The target is Drosophila tetratricopeptide repeat protein 12.

Target sequence: MSAYVHTELHEDFLQKPSKVDDTIRLLHEIAKAAKEKSEVDISAGVTDTSFMVMNRLEKKSSIRRSTIKFRNLDQMTFMRQIDVSNEERRKARLERMAVANSYRRLGNMEYRRNNYDKAIEFYTSGLNYIVDSPVLFVNRSLCNIKKREYKHALLDLDYVLNKLDEHCLRALLYKAGTLKRMNNEAGFEECVANALRYNRSKKDYIEYFLDKMRSDF

Starting minibinder: PLEVIARAIAILYELKAVDKAGDEEGIRRVVEKMRIYLEVIAQGAKDDPSNAAFRFVTYDTFKMTYDDYSS

Predicted complex (target, then binder):
């Protein structure tokens, strides 16, 4: 276990104190995100005051995004429906990001406790909400590396590098370390070369990581 | 979902207080309250699907601390 806290690990799970306080902080963040969603729902006019709302049921159709109602809209009503739909999609995406970030923090807490299977479950739950988060994939790969499940780790790391961020330093370094432990020297050297090529300003960190991974990975 | 989260936070402050005091009977009492409230959160997610994602993550967050004290 390394005593050094590396700056590339932007996750704060290595140095944090009381678990109950961390849980309270997470719940406050969830509440903040839920409050922001509730305020959007209120401003969108979904509050139901029965008889006063009767004349507004036709306007609520622009919020429902129904394909049947799309066929019956004039151009001006169609433009309003598109604007509301874009705003609703943006707010839904923000909700998914907030939920996924909460699962990321849960996974980080379980990783700190060496509960790698549970950490994987939480990171995977986060990916159900945000399918293209490099951080969640890389964090899950680290759990699999710690479990010596190198092929599972490579699947996540290759997905990041091939589909999300070819230059991702953490993904390149974790892949390099994994390939070295699998006795794939050519693959290791290629990953190190790419890490240096795409992250030149981080050369000192890359060299430090490679020195430490032989004992701590 | 705000009322559910606020209640979960209140229970966690109760847990923090009895734990800090070393009150083992108090800890057991609050842990049982947490077990009951996990069922309430889960049922609320079924009763109100429009906020289910926030209720699921609230459940999992609260359960993490419950598991720490119940094991």
């Amino acid at each position: 276990m390394s005593a050094y806290v590396h700056t590339e690990l932007h996750e704060d799970f290595l140095q944090k104190p009381s678990k109950v306080d961390d849980t309270i902080r997470l719940l406050h963040e969830i509440a903040k995100a839920a409050k922001e969603k509730s305020e959007v729902d209120i401003s969108a006019g979904v509050t139901d005051t029965s008889f006063m709302v009767m004349n507004r049921l036709e306007k609520k159709s622009s919020i429902r995004r129904s394909t049947i109602k799309f066929r019956n809209l004039d151009q001006m009503t169609f433009m309003r429906q598109i604007d509301v739909s874009n705003e609703e999609r943006r707010k839904a995406r923000l909700e998914r990001m907030a939920v996924a970030n909460s699962y990321r923090r849960l996974g980080n807490m379980e990783y700190r406790r060496n509960n790698y299977d549970k950490a994987i479950e939480f990171y995977t739950s986060g990916l159900n909400y945000i399918v293209d988060s490099p951080v969640l994939f890389v964090n899950r790969s680290l759990c699999n590396i710690k479990k010596r499940e190198y092929k599972h780790a490579l699947l996540d790391l290759d997905y990041v590098l091939n589909k999300l961020d070819e230059h991702c330093l953490r993904a390149l370094l974790y892949k390099a370390g994994t390939l070295k432990r699998m006795n794939n020297e050519a693959g290791f050297e290629e990953c190190v070369a790419n890490a240096l090529r795409y992250n030149r300003s981080k050369k000192d960190y890359i060299e430090y990581f490679l020195d430490k991974m032989r004992s701590d990975f | 979902p705000l009322e559910v989260i606020a209640r979960a936070i209140a229970i966690l402050y109760e847990l923090k207080a009895v734990d800090k005091a070393g009150d083992e009977e108090g800890i057991r009492r609050v842990v049982e309250k947490m077990r009951i409230y996990l069922e309430v959160i889960a049922q609320g997610a079924k009763d109100d699907p429009s906020n289910a994602a926030f209720r699921f993550v609230t459940y999992d967050t609260f359960k993490m601390t419950y598991d720490d004290y119940s094991s």

Every structure and effect on binding described here comes from a model's prediction and assessment of the interface, not from measurement.

## Variant 1: positions 58 and 65

The first swaps are T58->A and T65->Q, both in the binder's third helix. T58 only grazes target L27 and I30, while T65 hydrogen-bonds to target T23.

Predicted affinity is higher than for the starting design, and this variant becomes the reference, on which further swaps are made. Q65 keeps the hydrogen bond and also packs against target V20 and T23, while A58 remains marginal. The longer reach of glutamine may explain the gain, though neither swap is tested alone.

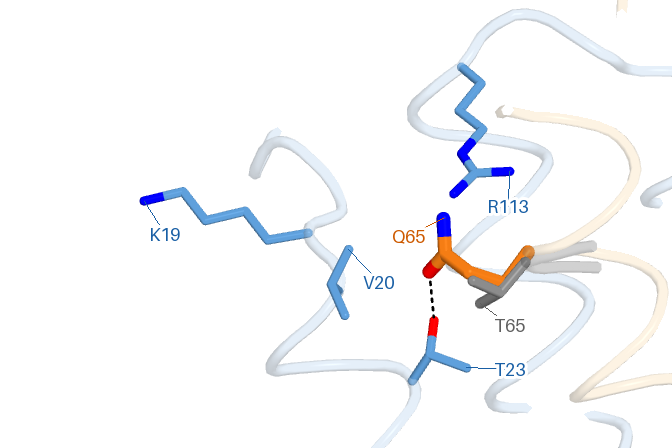
T65->Q, with the old side chain in gray, the new one in orange, and target K19, V20, T23 and R113 in blue. Here and below, any dashes link polar atoms that lie close in one sampled model; a bond that most other predictions lack is treated as absent in the text.

## Variant 2: positions 5 and 65

I5->L in the first helix accompanies Q65->Y. I5 rests on target L27, I30 and A31, and Q65 on target V20 and T23.

The variant underperforms badly in silico. The model cannot place the binder reliably, so the new contacts are unknown. A tyrosine ring may be too bulky at position 65, but the altered branching at position 5 could also matter.

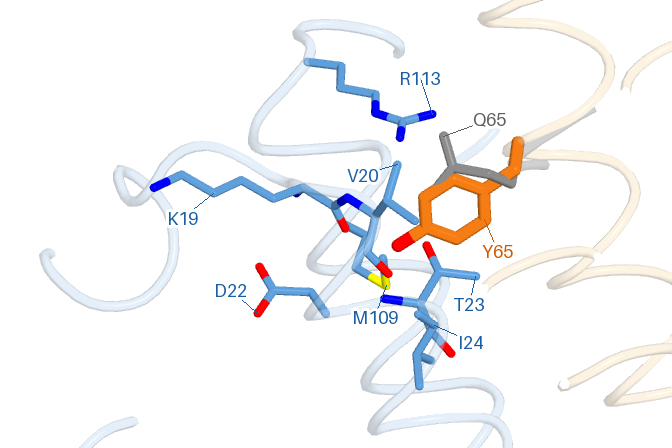
Q65->Y, laid onto the reference pose, near target K19, V20, T23 and R113.

## Variant 3: positions 60 and 68

D60->S and D68->L remove two acidic groups from the third helix. D60 hydrogen-bonds to target Y103 and lies against target F122, while D68 forms a salt bridge with target R113.

Predicted affinity is far lower, and no dependable binding geometry emerges. Serine may be too short to replace the first aspartate, and leucine cannot form a salt bridge. Either loss could be responsible.

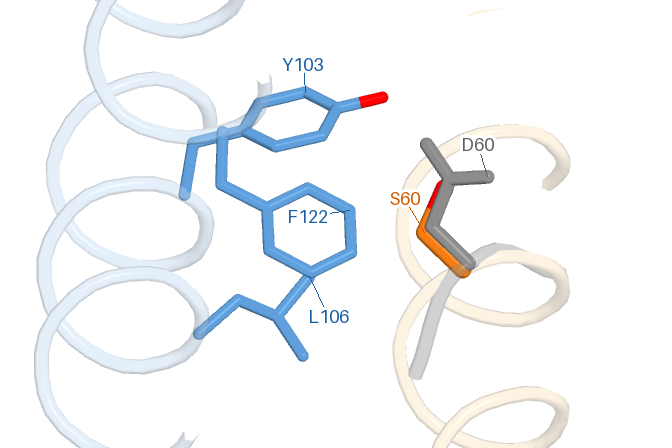
D60->S, superimposed on the reference pose, with target Y103, L106 and F122.

## Variant 4: position 65

The single swap Q65->F replaces the glutamine that packs against target V20 and hydrogen-bonds to target T23.

This change alone leaves predicted affinity much lower. F65 lies against target K19 and V20 but loses T23, as does neighboring binder M64. The rigid ring probably fits poorly beside target T23, which would also be consistent with the tyrosine in variant 2.

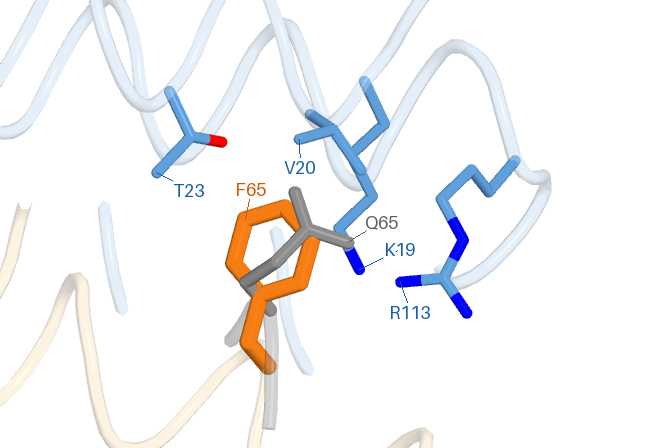
Q65->F beside target K19, V20, T23 and R113.

## Variant 5: positions 56 and 65

Here F56->K is paired with Q65->L. F56, in the third helix, makes only glancing contact with target Y103 and Y129, and Q65 sits on target V20 and T23.

The pair outperforms the reference in silico, and both swaps are carried forward. K56 hydrogen-bonds to target Y103, and L65 packs against target K19, V20 and T23. Binder D68 also gains contact with target K19, while binder D60 leaves target F122. Either swap could supply the benefit, but a hydrogen bond from position 65 appears dispensable.

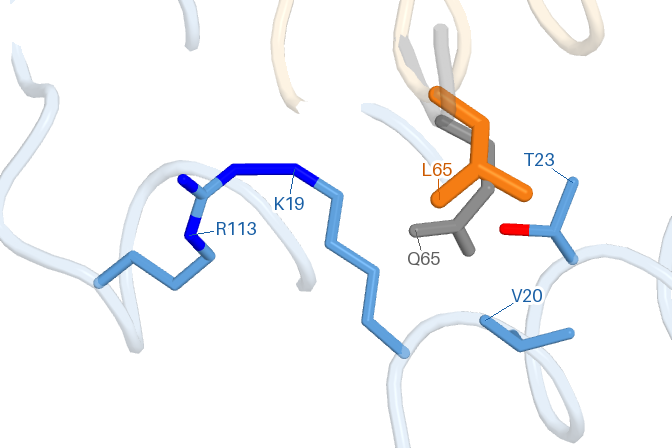
Q65->L with target K19, V20, T23 and R113.

## Variant 6: positions 12 and 65

L12->F and L65->Y turn two leucines into aromatic residues. L12, in the first helix, touches target T23, I24 and L27, and L65 touches target K19, V20 and T23.

Predicted affinity falls far below that of the reference. The complex is too uncertain for its contacts to be read. Both leucines adjoin target T23, so larger rings plausibly crowd that spot.

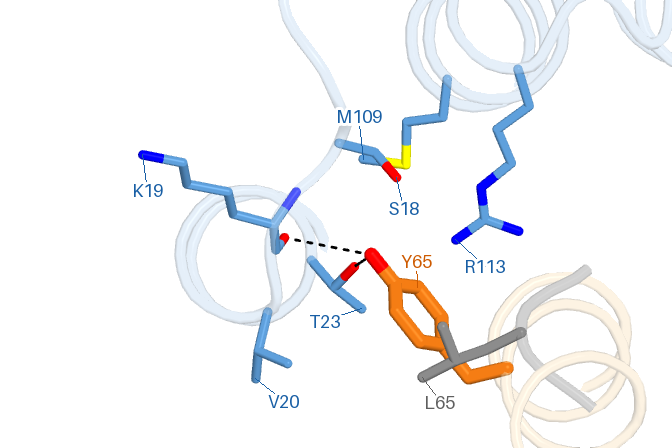
L65->Y near target K19, V20, T23 and M109.

## Variant 7: positions 5 and 62

The swaps are I5->Y and F62->T. I5 packs against target L27, I30 and A31, whereas F62 in the third helix just brushes target L27.

In silico, this variant underperforms. Y5 keeps target I30 and A31 but trades L27 for A34, and binder L2 loses target A31. T62 stays peripheral. Tyrosine may disturb the close aliphatic fit, or removing the F62 ring may loosen the binder's own packing.

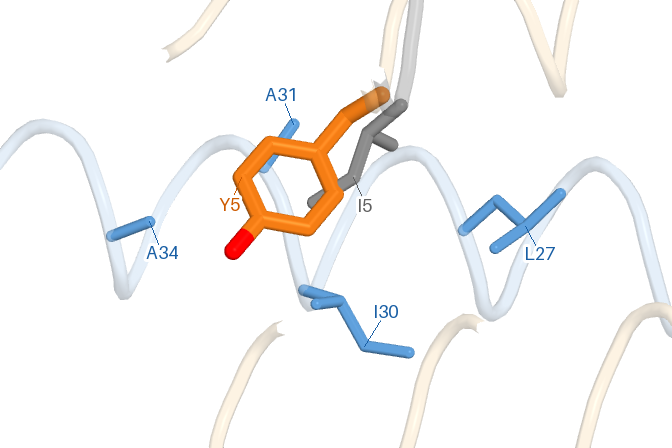
I5->Y among target L27, I30, A31 and A34.

## Variant 8: positions 60 and 69

D60->N comes with Y69->Q. D60 packs against and hydrogen-bonds to target Y103, and Y69, near the binder's end, covers target V20.

The result is a much lower predicted affinity. N60 retains the hydrogen bond without the packing, Q69 finds no lasting partner, and binder K56 loses its bond to target Y103. The aspartate's charge may help position that lysine, although losing the ring at position 69 is an equally possible cause.

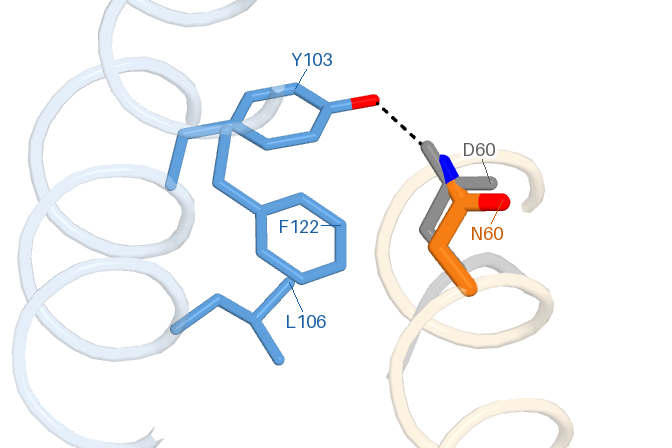
D60->N with target Y103, L106 and F122.

## Variant 9: leucine at position 64

M64->L alters a third-helix residue that contacts target K19, L106, M109, E110 and F122.

Predicted affinity is essentially unchanged, so the reference keeps methionine. L64 touches target K19, E110, K118 and F122, giving up L106 and M109. Reaching those hydrophobic residues seems to be worth little at a site lined with charged groups.

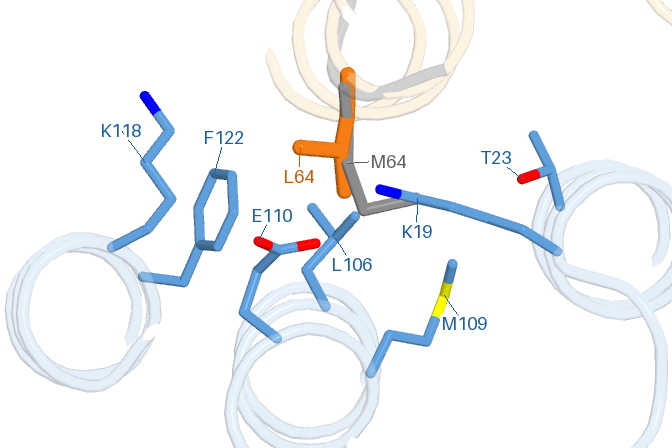
M64->L amid target K19, L106, M109, E110, K118 and F122.

## Variant 10: serine at position 64

M64->S replaces the same methionine, lying among target K19, L106, M109, E110 and F122, with a small polar residue.

The variant outperforms the reference by a wide margin in silico and takes its place. S64 hydrogen-bonds to target K19 and E110, adds a backbone hydrogen bond to that lysine, and still touches target F122. Binder D60 regains target F122 and binder F54 reaches target A98, although binder D68 loses its salt bridge to target R113. The likely explanation is that a hydroxyl satisfies charged groups against which methionine and leucine merely rest.

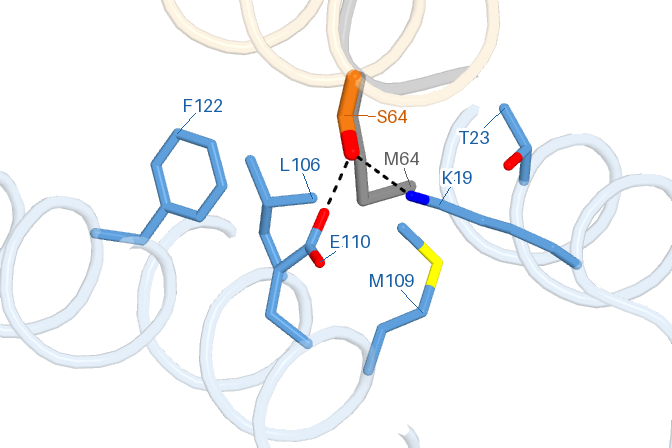
M64->S with target K19, L106, M109, E110 and F122.

## Variant 11: positions 12 and 64

L12->A is combined with S64->L. L12 now lies on target T23 and I24, and S64 bonds to target K19 and E110.

Predicted affinity is lower. A12 reaches only target I24, while L64 touches target K19, E110 and F122 without hydrogen bonds. Variants 9 and 10 suggest that losing serine is costly, leaving the share of alanine uncertain.

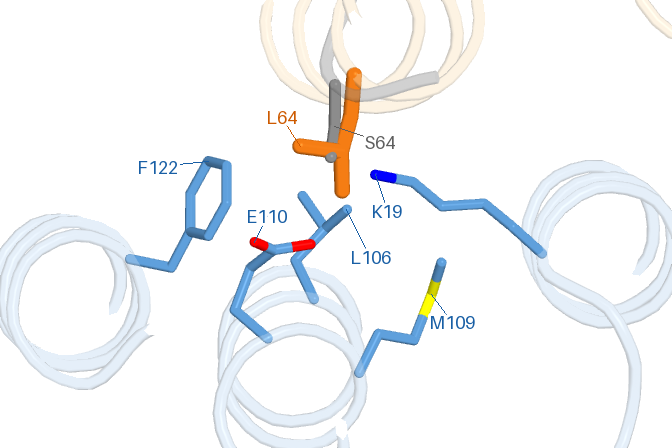
S64->L beside target K19, E110 and F122.

## Variant 12: positions 12 and 54

This variant carries L12->T and F54->V. L12 contacts target T23 and I24. F54, early in the third helix, spans target A33, A34 and K37 on one side and E95, A98 and V99 on the other.

Together the swaps underperform in silico. T12 keeps the same partners, but V54 hardly reaches the target, and binder S50 loses its backbone hydrogen bond to target K37. Valine probably leaves the ring's space unfilled, though a cost from the more polar T12 cannot be excluded.

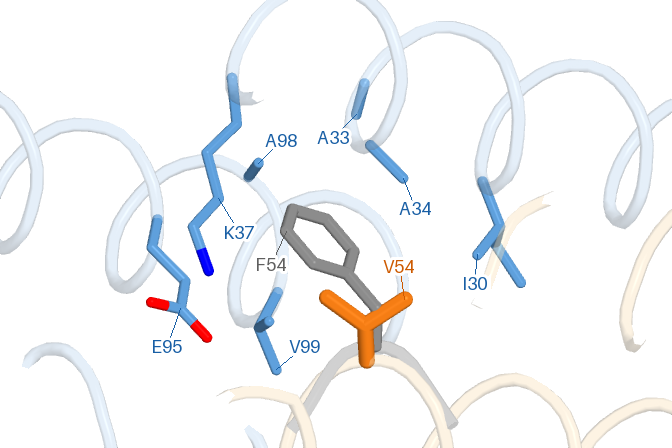
F54->V among target A33, A34, K37, E95, A98 and V99.

## Variant 13: positions 64 and 65

S64->E and L65->I change adjacent residues. S64 hydrogen-bonds to target K19 and E110, and L65 rests on target K19, V20 and T23.

Predicted affinity is sharply lower. E64 forms salt bridges with target K19 and K118 but comes close to the like charge of target E110. I65 keeps leucine's partners, while binder D60 loses target F122 and binder Y69 loses target V20. Repulsion and added bulk may outweigh the salt bridges, and isoleucine's branching near the backbone may contribute.

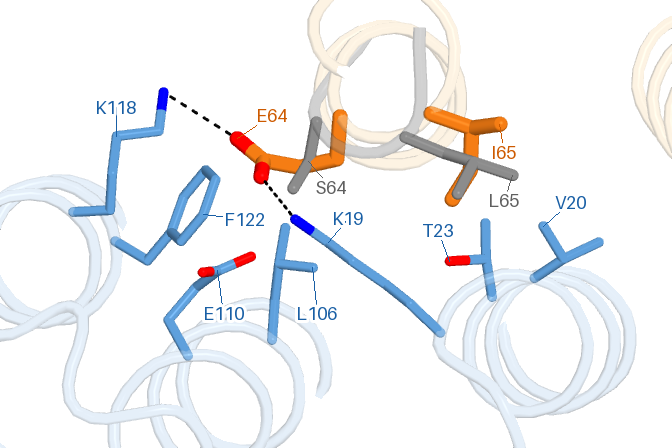
S64->E and L65->I with target K19, V20, T23, E110 and K118.

## Variant 14: positions 53 and 68

A53->E and D68->F lie at opposite ends of the third helix. A53 sits against target V99 and Y129, and D68 now packs and forms a salt bridge with target K19.

The variant falls well short of the reference in silico, with far lower predicted affinity. E53 gains a hydrogen bond to target Y129 but leaves V99. F68 rests on target R113, and binder S64 bonds to that arginine in place of target K19. Disruption of the polar network around this lysine is a plausible cause, though the swaps are not separated.

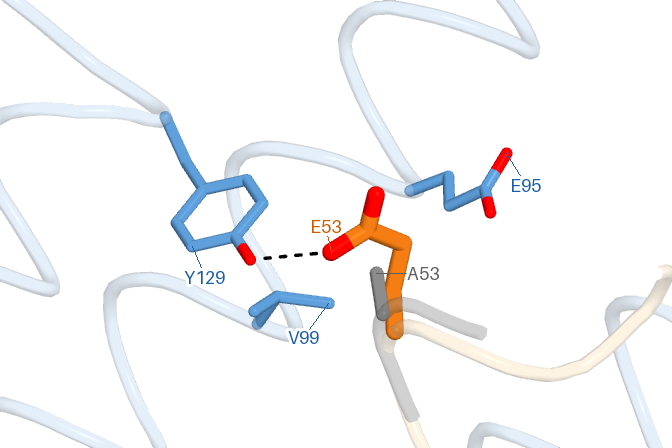
A53->E near target E95, V99 and Y129.

## Variant 15: positions 50 and 65

The swaps are S50->E and L65->T. S50, in the loop before the third helix, makes a backbone hydrogen bond to target K37, and L65 touches target K19, V20 and T23.

The variant is about level with the reference in silico and is not adopted. E50 loses the backbone bond and approaches the like charge of target D41. T65 contacts only target T23, but hydrogen-bonds to it. The effects may be small or may cancel; the contacts do not say which.

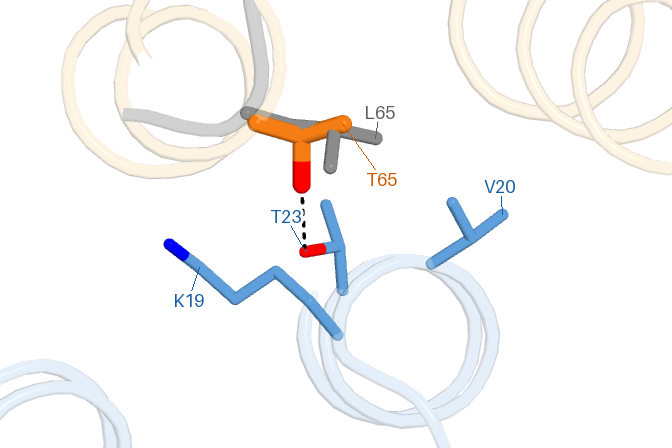
L65->T beside target K19, V20 and T23.

## Variant 16: positions 8 and 16

A8->G and K16->R both fall in the first helix. A8 skims target L27, and K16 forms a salt bridge with target D21.

Predicted affinity holds roughly steady, and the reference stays. R16 preserves the salt bridge and adds packing against target V20, binder Y13 gains a hydrogen bond to target H28, and G8 remains marginal. The added contacts bring no evident benefit.

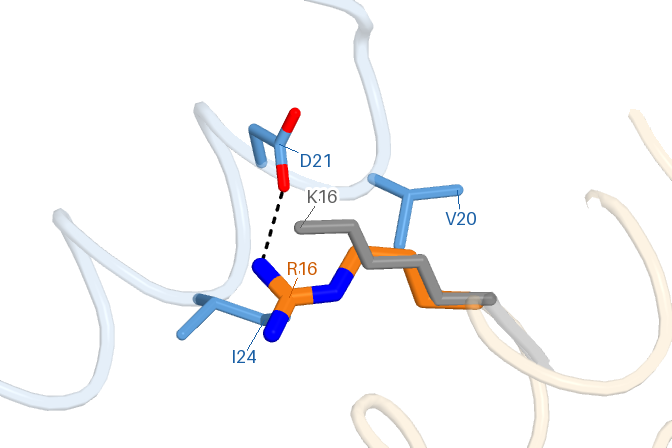
K16->R with target V20, D21 and I24.

## What the target asks of a binder

The best design is variant 10, which carries F56->K, T58->A, M64->S and T65->L relative to the start and has a far higher predicted affinity.

Final sequence: PLEVIARAIAILYELKAVDKAGDEEGIRRVVEKMRIYLEVIAQGAKDDPSNAAFRKVAYDTFKSLYDDYSS

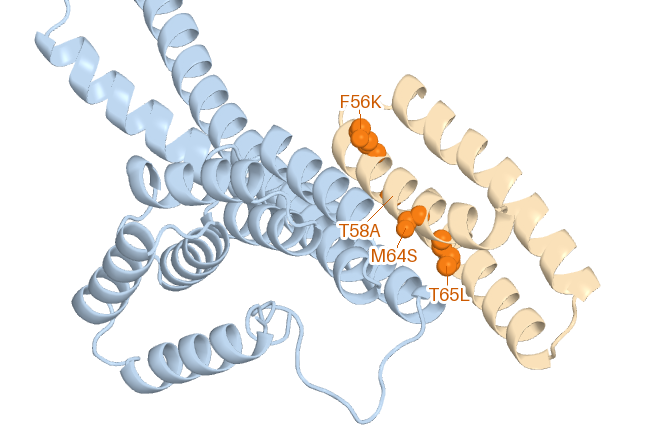
The final complex, with the target in pale blue, the binder in pale orange, and side chains that differ from the start as orange spheres.

The predictions favor aliphatic packing along the target helix from T23 to K35, supplied by binder L2, I5, I9 and L12, with lysine or arginine at binder position 16 facing target D21. From the third helix, binder F54, V57 and T61 span that target helix and the stretch from E95 to L106, and a large ring appears preferable at position 54. Several of these residues are never varied, so their roles rest on modelled contacts alone.

The clearest preference is for a small hydrogen-bonding side chain at binder position 64, where serine links target K19 and E110. The favored design surrounds it with binder D68, paired with target K19, and binder D60, which joins binder K56 in bonding to target Y103. Binder position 65 accommodates leucine, glutamine or threonine against target T23, and binder Y69 covers target V20.

The predictions disfavor an aromatic ring at binder position 65. On the less direct evidence of paired swaps, they also disfavor glutamate at 64, tyrosine at 5, a smaller residue at 54, and removal of the aspartates at 60 and 68.